Student: Arginine is the signature residue of this site, recurring in its helix, strands and loops. The target is a DUF4258 domain-containing protein from Hyphomicrobiales, and the binder is a 70-residue minibinder.

Target sequence: MTPAKGAAFHFTNHALAMMAERSIAREWVERTLLEPEHVEPDPRHAAVLRAFRPLPERDGRVLRVVYRHVDTHFHVITMFLDRGRSK

Starting binder: MSEIELIYYLFLREEMEMYLRNLDKGSRKYRKIRRLLKELRSAFSTKGITEEKIIEMAKRLDEIMDEEDD

Predicted complex (target, then binder):
Amino acid sequence: MTPAKGAAFHFTNHALAMMAERSIAREWVERTLLEPEHVEPDPRHAAVLRAFRPLPERDGRVLRVVYRHVDTHFHVITMFLDRGRSK
Amino acid sequence: MSEIELIYYLFLREEMEMYLRNLDKGSRKYRKIRRLLKELRSAFSTKGITEEKIIEMAKRLDEIMDEEDD
């Protein structure tokens, strides 16, 4: 049981399924949200944010986490590793 | 269709569009993702977007991107 559970993070069933499908560890998602390299708002939904962080576990590939704040916690919507950045 | 399912749709669509911007327009991957995007949009307009559908289509997108190039 990790200390990452609690009021700070909420993972939907969809987010958990995407993590399993894409082999993305919960710890990577939490680290990206707590210490992002970059955060930007979604232009279509002002309440929705995108956090970016390179993952040393994946050779520096950037994890993108899509989330929003609900009160005092992160509500994780989806995520993916960037694989189409360059040709 | 719920608000959260709309958000799932929009971000999967964004991912597909991102790949399309970076792929050669004449490539097989481009054509396959273009078709998949049409399918996603059709599911959206017929209220067929569910959490399961989104996961299925994300898996199909990943399979296309994992195919051998040329």
């Amino acid at each position: 049981m990790t200390p990452a559970k609690g009021a700070a993070f909420h993972f939907t069933n969809h987010a958990l399924a995407m993590m399993a499908e894409r082999s993305i560890a919960r710890e990577w998602v939490e680290r990206t949200l707590l210490e992002p390299e970059h955060v930007e708002p979604d232009p279509r939904h002002a309440a929705v944010l995108r956090a970016f962080r390179p993952l040393p576990e994946r050779d520096g590939r950037v994890l993108r986490v899509v989330y929003r704040h609900v009160d005092t916690h992160f509500h994780v919507i989806t995520m993916f590793l960037d694989r189409g950045r360059s040709k | 269709m719920s608000e959260i399912e709309l958000i799932y749709y929009l971000f999967l669509r964004e991912e597909m569009e991102m790949y399309l911007r970076n792929l050669d327009k004449g490539s097989r991957k481009y054509r396959k993702i273009r078709r998949l995007l049409k399918e996603l949009r059709s599911a959206f307009s017929t209220k067929g977007i569910t959490e399961e559908k989104i996961i299925e289509m994300a898996k199909r997108l990943d399979e296309i991107m994992d195919e051998e190039d040329d």

How should I read the results of editing this binder?

Tutor: As forecasts. Every structure and every shift in binding is computed, not measured.

Student: What does A58D do? This alanine in the binder's third helix rests against target M18.

Tutor: Predicted affinity falls, and no reliable bound arrangement emerges. A larger, charged side chain may fit poorly beside methionine. The starting sequence remains the working design.

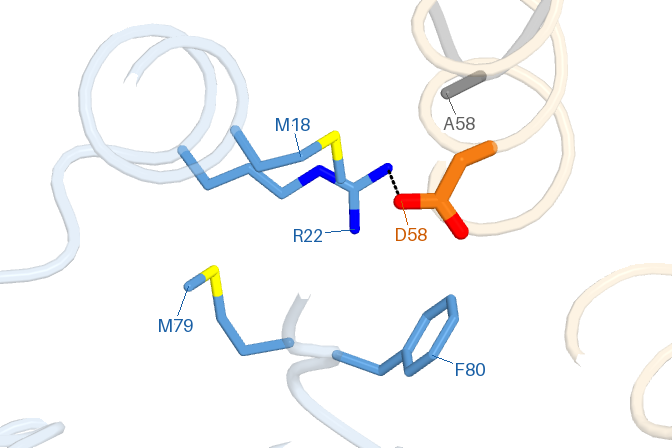
A58D near target M18, R22 and F80, with the old side chain gray, the new one orange and target residues blue. Only one of the repeated predictions is pictured each time, with dashes for its possible hydrogen bonds; the text counts only contacts that most of the models share.

Student: And E15H+I55K+D62N? Binder E15, in the first helix, and D62, in the third, form salt bridges with target R22, while binder I55 touches target H14 and A17.

Tutor: The combination is expected to reduce affinity, and its placement is uncertain. Losing two acids beside arginine could be responsible, though the lysine may contribute.

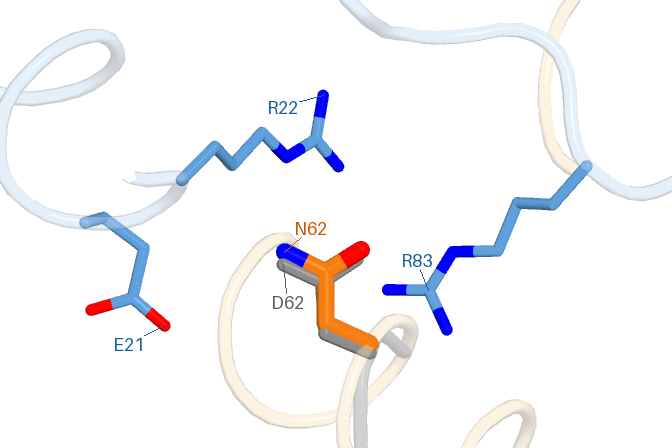
D62N overlaid on the earlier pose, beside target E21, R22 and R83.

Student: What about L10H+E14W+E15I? Binder L10 touches target R44, binder E14 pairs with target R44, R50 and R64, and binder E15 with target R22.

Tutor: It is predicted to impair binding, with no dependable pose. Hydrophobic replacements for both glutamates probably leave those arginines short of partners.

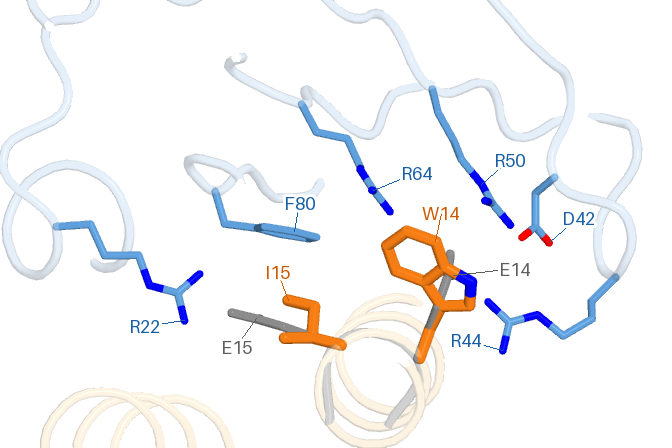
E14W and E15I superimposed on the earlier pose, among target R22, R44, R50 and R64.

Student: I54L+A58F changes third-helix residues that touch target H14 and M18, respectively. What happens?

Tutor: Predicted affinity decreases. The binder cannot be placed with confidence, so crowding by the phenylalanine ring is only a guess.

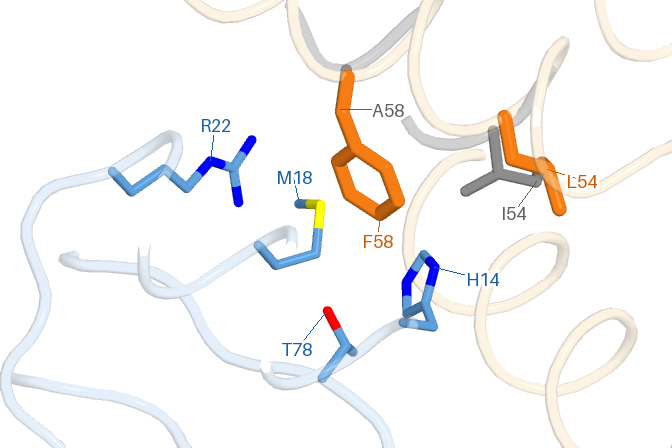
I54L and A58F laid over the earlier pose, near target H14, M18 and R22.

Student: How does E14Q+N22S fare? Binder E14 has its three arginine partners, and binder N22 grazes target G84.

Tutor: The pair is predicted to be harmful and gives no clear pose. Glutamine keeps roughly glutamate's shape, so the missing charge is a likely cause, although neither edit appears alone.

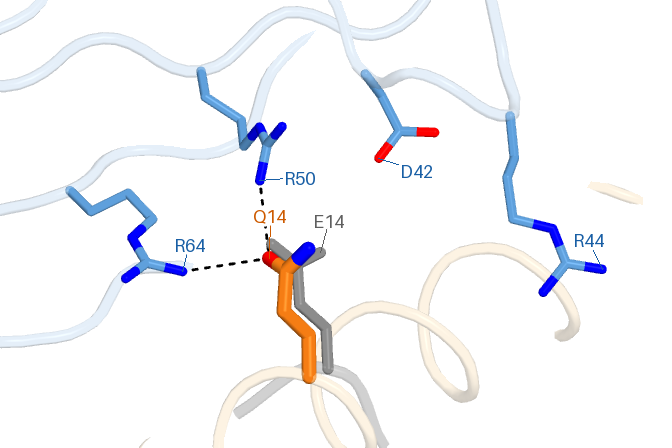
E14Q beside target D42, R44, R50 and R64.

Student: Consider L10F+E14T+E51K. Binder L10 and E14 both meet target R44, while binder E51 hydrogen-bonds to the backbone of target H14.

Tutor: Predicted affinity falls, and the new contacts are unresolved. Removing two acids and adding a lysine plausibly suits this positive surface badly.

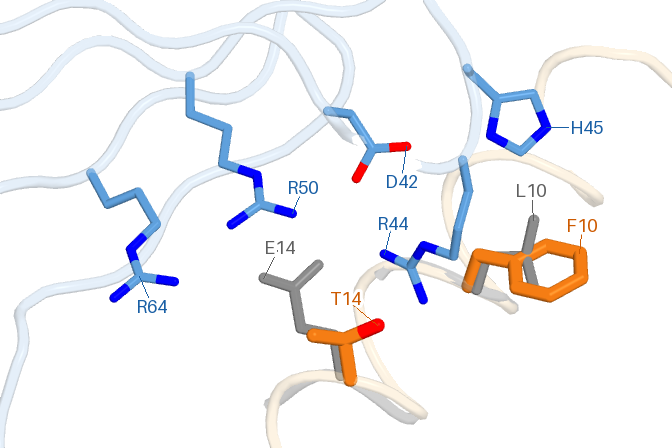
L10F and E14T overlaid on the earlier pose, near target R44, H45, R50 and R64.

Student: What of M18G+N22A? In the first helix, binder M18 lies on target F80, and binder N22 brushes target G84.

Tutor: It is predicted to be harmless, without a clear gain. Neither new residue keeps a steady contact, though binder Y19 gains a hydrogen bond to target R83. The old side chains seem dispensable, but the working design stays unchanged.

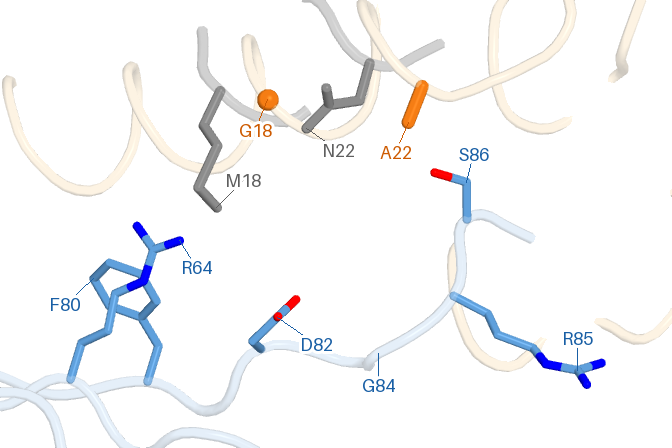
M18G and N22A near target F80, D82 and G84.

Student: And L12A+M18G+Y19E? Binder L12 has no steady contact, binder M18 meets target F80, and binder Y19 lies against target R83 and G84.

Tutor: Predicted affinity rises, making this the working design. Binder A12 and G18 make no lasting contact, and E19 only skims target R83. Extra negative charge may help, but the contacts do not really explain the gain.

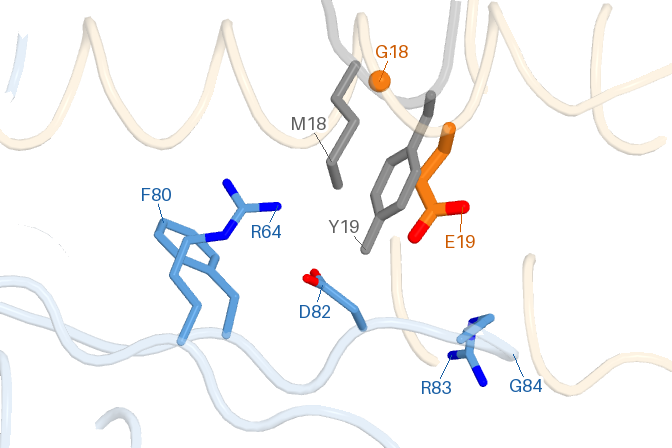
M18G and Y19E near target F80, R83 and G84.

Student: From there, what does A58K+D62E do? Binder A58 touches target M18, and binder D62 pairs with target R22, close to target E21.

Tutor: It is expected to reduce affinity greatly, with no trustworthy pose. Lysine may be too long for position 58 and repel target R22, while the longer acid could disturb the salt bridge.

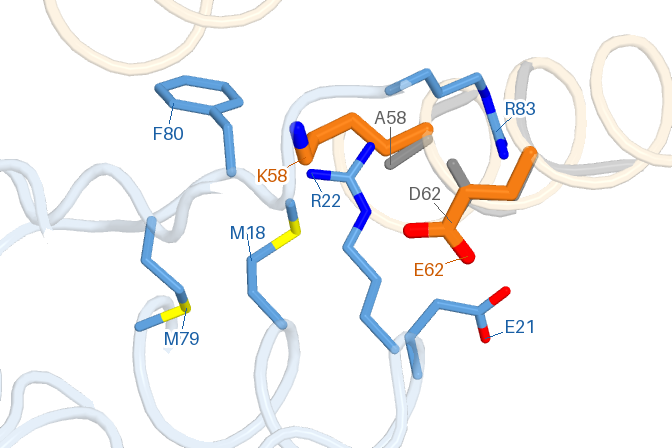
A58K and D62E superimposed on the earlier pose, beside target M18, E21 and R22.

Student: What about Y8E+F11I+D62A? Binder Y8 covers target H14 and I77, binder F11 meets target V48, V66, T78 and F80, and binder D62 bridges to target R22.

Tutor: Predicted affinity falls steeply, and the binder's position becomes uncertain. Placing a charge by a hydrophobic patch and deleting a salt bridge are both plausible costs.

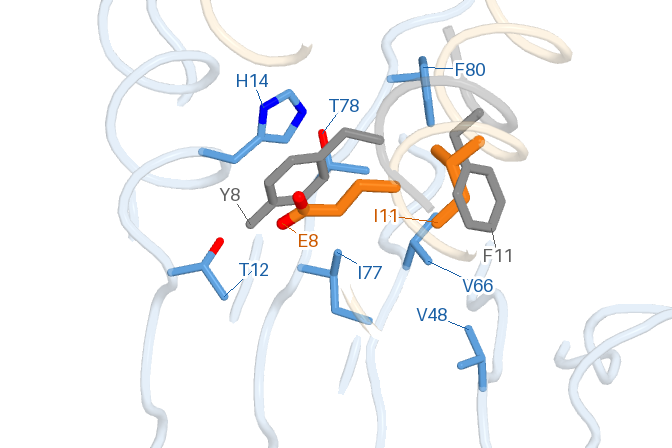
Y8E and F11I among target H14, V48, V66, I77 and F80.

Student: How about L10H alone? The leucine has a backbone hydrogen bond with target R44.

Tutor: This edit is predicted to improve binding and joins the working design. Histidine keeps that bond, lies against target R44 and adds a hydrogen bond to target H45. A polar ring seems to suit this polar loop, a benefit apparently masked when it accompanies E14W and E15I.

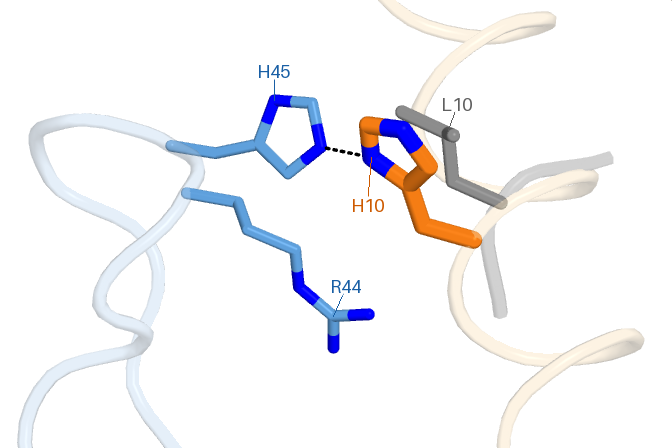
L10H beside target R44 and H45.

Student: What follows from Y8L+F11S+S42R? Binder Y8 touches target H14 and I77, and binder F11 now meets target D42, R50, V66 and F80. Binder S42, in the second helix, has no steady contact.

Tutor: Predicted affinity increases greatly, and all three edits are carried forward. Binder L8 rests on target H14 and T78, binder S11 makes only glancing contacts, and binder R42 has no stable partner. Elsewhere, binder E3 reaches target H45 and binder I7 meets target I77. Shedding two bulky rings may let the first helix settle better, but no single edit can take the credit.

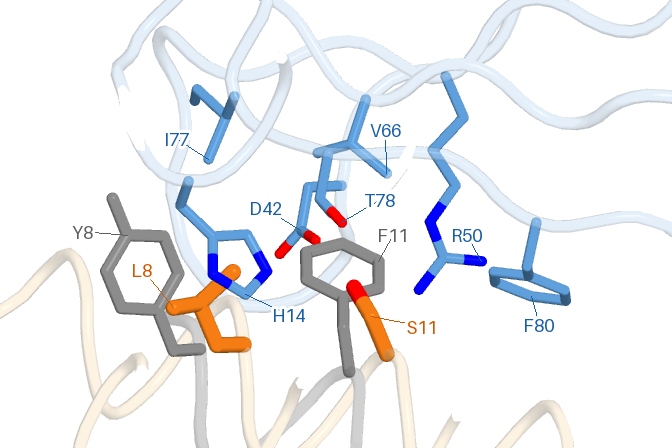
Y8L and F11S near target H14, V66, I77, T78 and F80.

Student: And E15H+A58D+K59I? Binder E15 pairs with target R22 and touches target F80, binder A58 meets target M18 and R22, and binder K59 lies along target E21.

Tutor: That set is predicted to be very harmful. Binder H15 still touches target F80 but loses the salt bridge, and binder D62 loses one to target R83. Binder D58 bonds to target H14 and R22, and binder I59 stays on target E21. The new bonds apparently cannot repay the disrupted charge pairs.

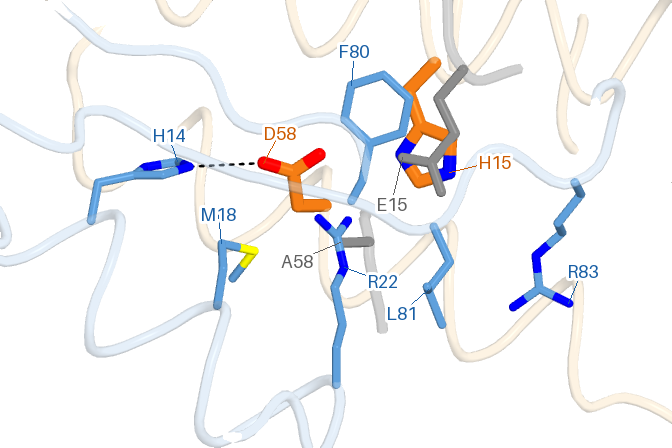
E15H and A58D among target H14, M18, R22, F80 and R83.

Student: What does E19P+E51P do? Binder E19 hydrogen-bonds to the backbone of target R83, and binder E51 touches target H14.

Tutor: It is expected to enhance affinity and becomes the working design. Each proline rests on its predecessor's partner, while binder H10, S11 and A12 gain contacts with target R44, R64 and F80, respectively. Proline often disrupts helices but can be tolerated near their ends, and here its rigidity may favor a useful backbone shape.

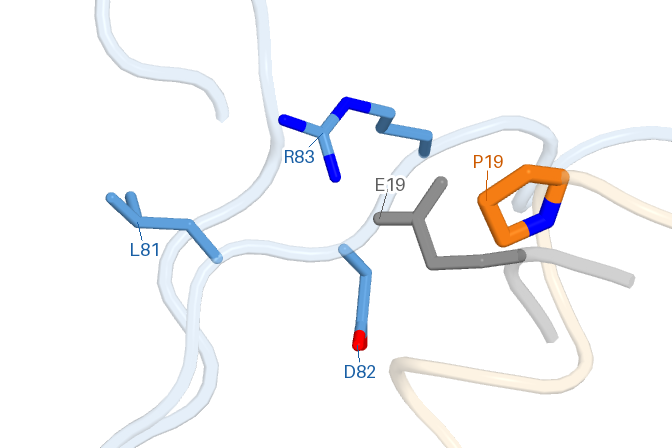
E19P beside target L81, D82 and R83.

Student: What about D62N by itself? The aspartate now forms salt bridges with target R22, R61 and R83.

Tutor: Predicted affinity decreases. Asparagine hydrogen-bonds to target E21 and R22, but the salt bridges are gone. Since the two side chains are nearly the same size, this points to charge as what position 62 supplies.

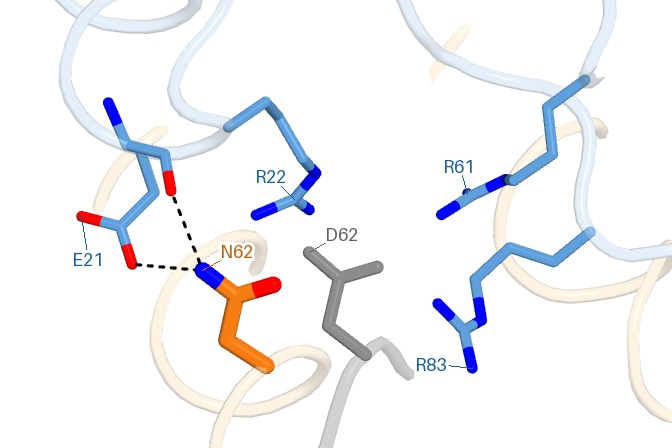
D62N among target E21, R22, R61 and R83.

Student: How does A58D+E63A turn out? Binder A58 now leans on target R22, and binder E63 has no steady partner on the target.

Tutor: It is predicted to impair binding severely. Binder A63 stays out of contact, while D58 presses on target M18 and F80 and pairs with target R22. Binder E15 gains target R64 but loses target R22 and R61, so the new acid may compete with an existing one.

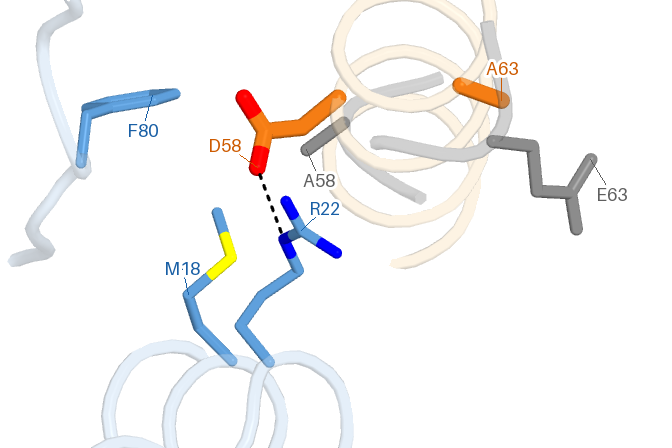
A58D and E63A, shown with target M18, R22 and F80.

Student: And E15H+K59I+D62Q? Binder E15 and D62 each pair with target R22, R61 and R83, and binder K59 pairs with target E21.

Tutor: Predicted affinity falls sharply, leaving no convincing pose. All three edits remove a charge used in salt bridges, which probably dismantles the network.

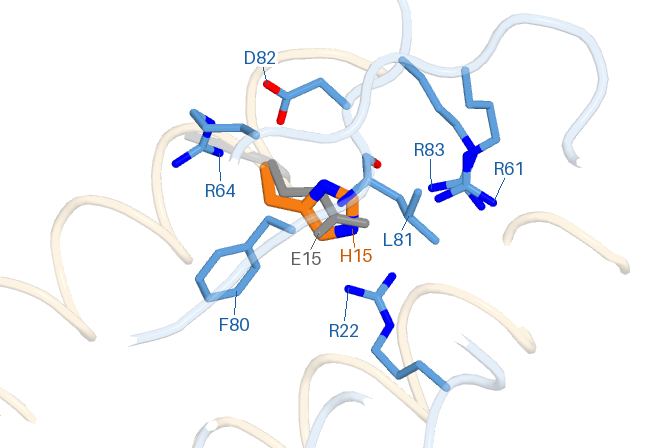
E15H laid over the earlier pose, near target R22, R61, F80 and R83.

Student: What does A58D alone do in this working design, where the alanine touches target R22?

Tutor: It is expected to reduce affinity greatly, so the loss does not require E63A. Binder D58 again contacts target M18, F80 and R22, and binder E15 again loses its bridges to target R22 and R61. A new salt bridge can apparently cost more than it brings when it unsettles its neighbors.

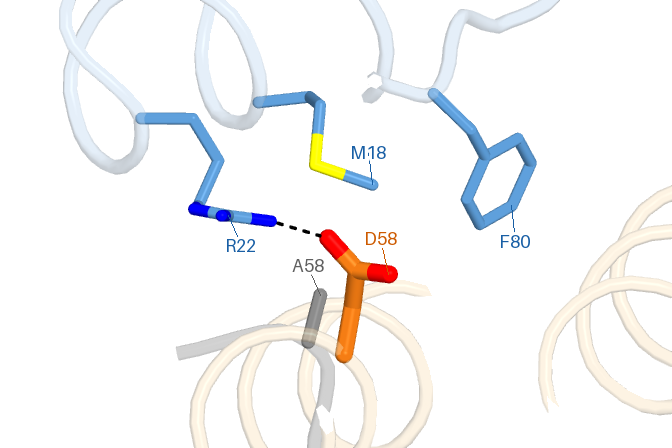
A58D between target M18, R22 and F80.

Student: What about I4M? This first-helix isoleucine only just reaches target I77.

Tutor: Predicted affinity is about unchanged, and the edit is not kept. Methionine lies against target H14 and I77, and binder E14 gains a bridge to target R85, but binder H10 loses its hydrogen bond to target R44. These changes may cancel.

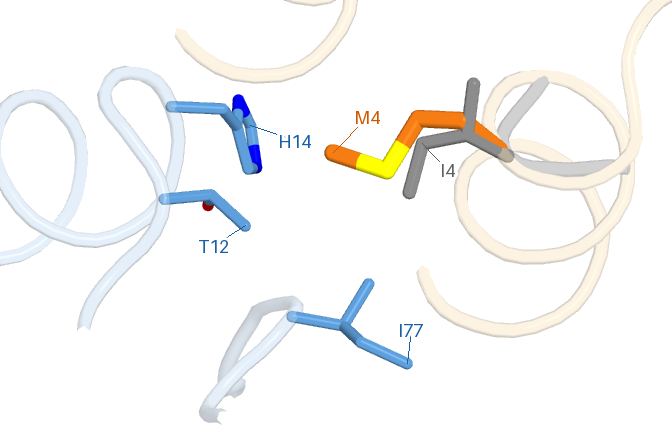
I4M near target T12, H14 and I77.

Student: Which design comes out best overall?

Tutor: The one carrying Y8L+L10H+F11S+L12A+M18G+Y19P+S42R+E51P. Its predicted affinity is far above that of the start, and its interface is modelled with confidence.

Final binder: MSEIELILYHSAREEMEGPLRNLDKGSRKYRKIRRLLKELRRAFSTKGITPEKIIEMAKRLDEIMDEEDD

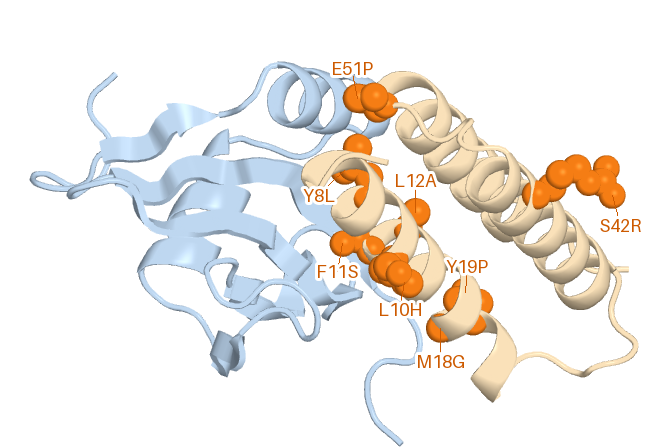
The final complex, with the target pale blue, the binder pale orange and side chains that differ from the start as orange spheres.

Student: So what does this target want from a binder?

Tutor: The predictions favor well-placed acids facing its arginines. Binder E15 and D62 share target R22, R61 and R83, while binder E14 pairs with target R50. The case for D62 is the most direct, because the other two change only alongside other edits.

Along the binder's first helix, they favor histidine at 10 against target R44, and aliphatic side chains at 7 and 8 against target I77 and T78. Small residues at 11, 12 and 18 and prolines at 19 and, in the third helix, 51 belong to favorable combinations, though their separate contributions are unknown. The third helix also lays I55 across target H14, A17 and M18, and pairs K59 with target E21.

They argue against stripping the charge from binder positions 14, 15 or 62, and against bulky or charged residues at 58. Even with a target arginine next door, the predictions favor keeping that small alanine.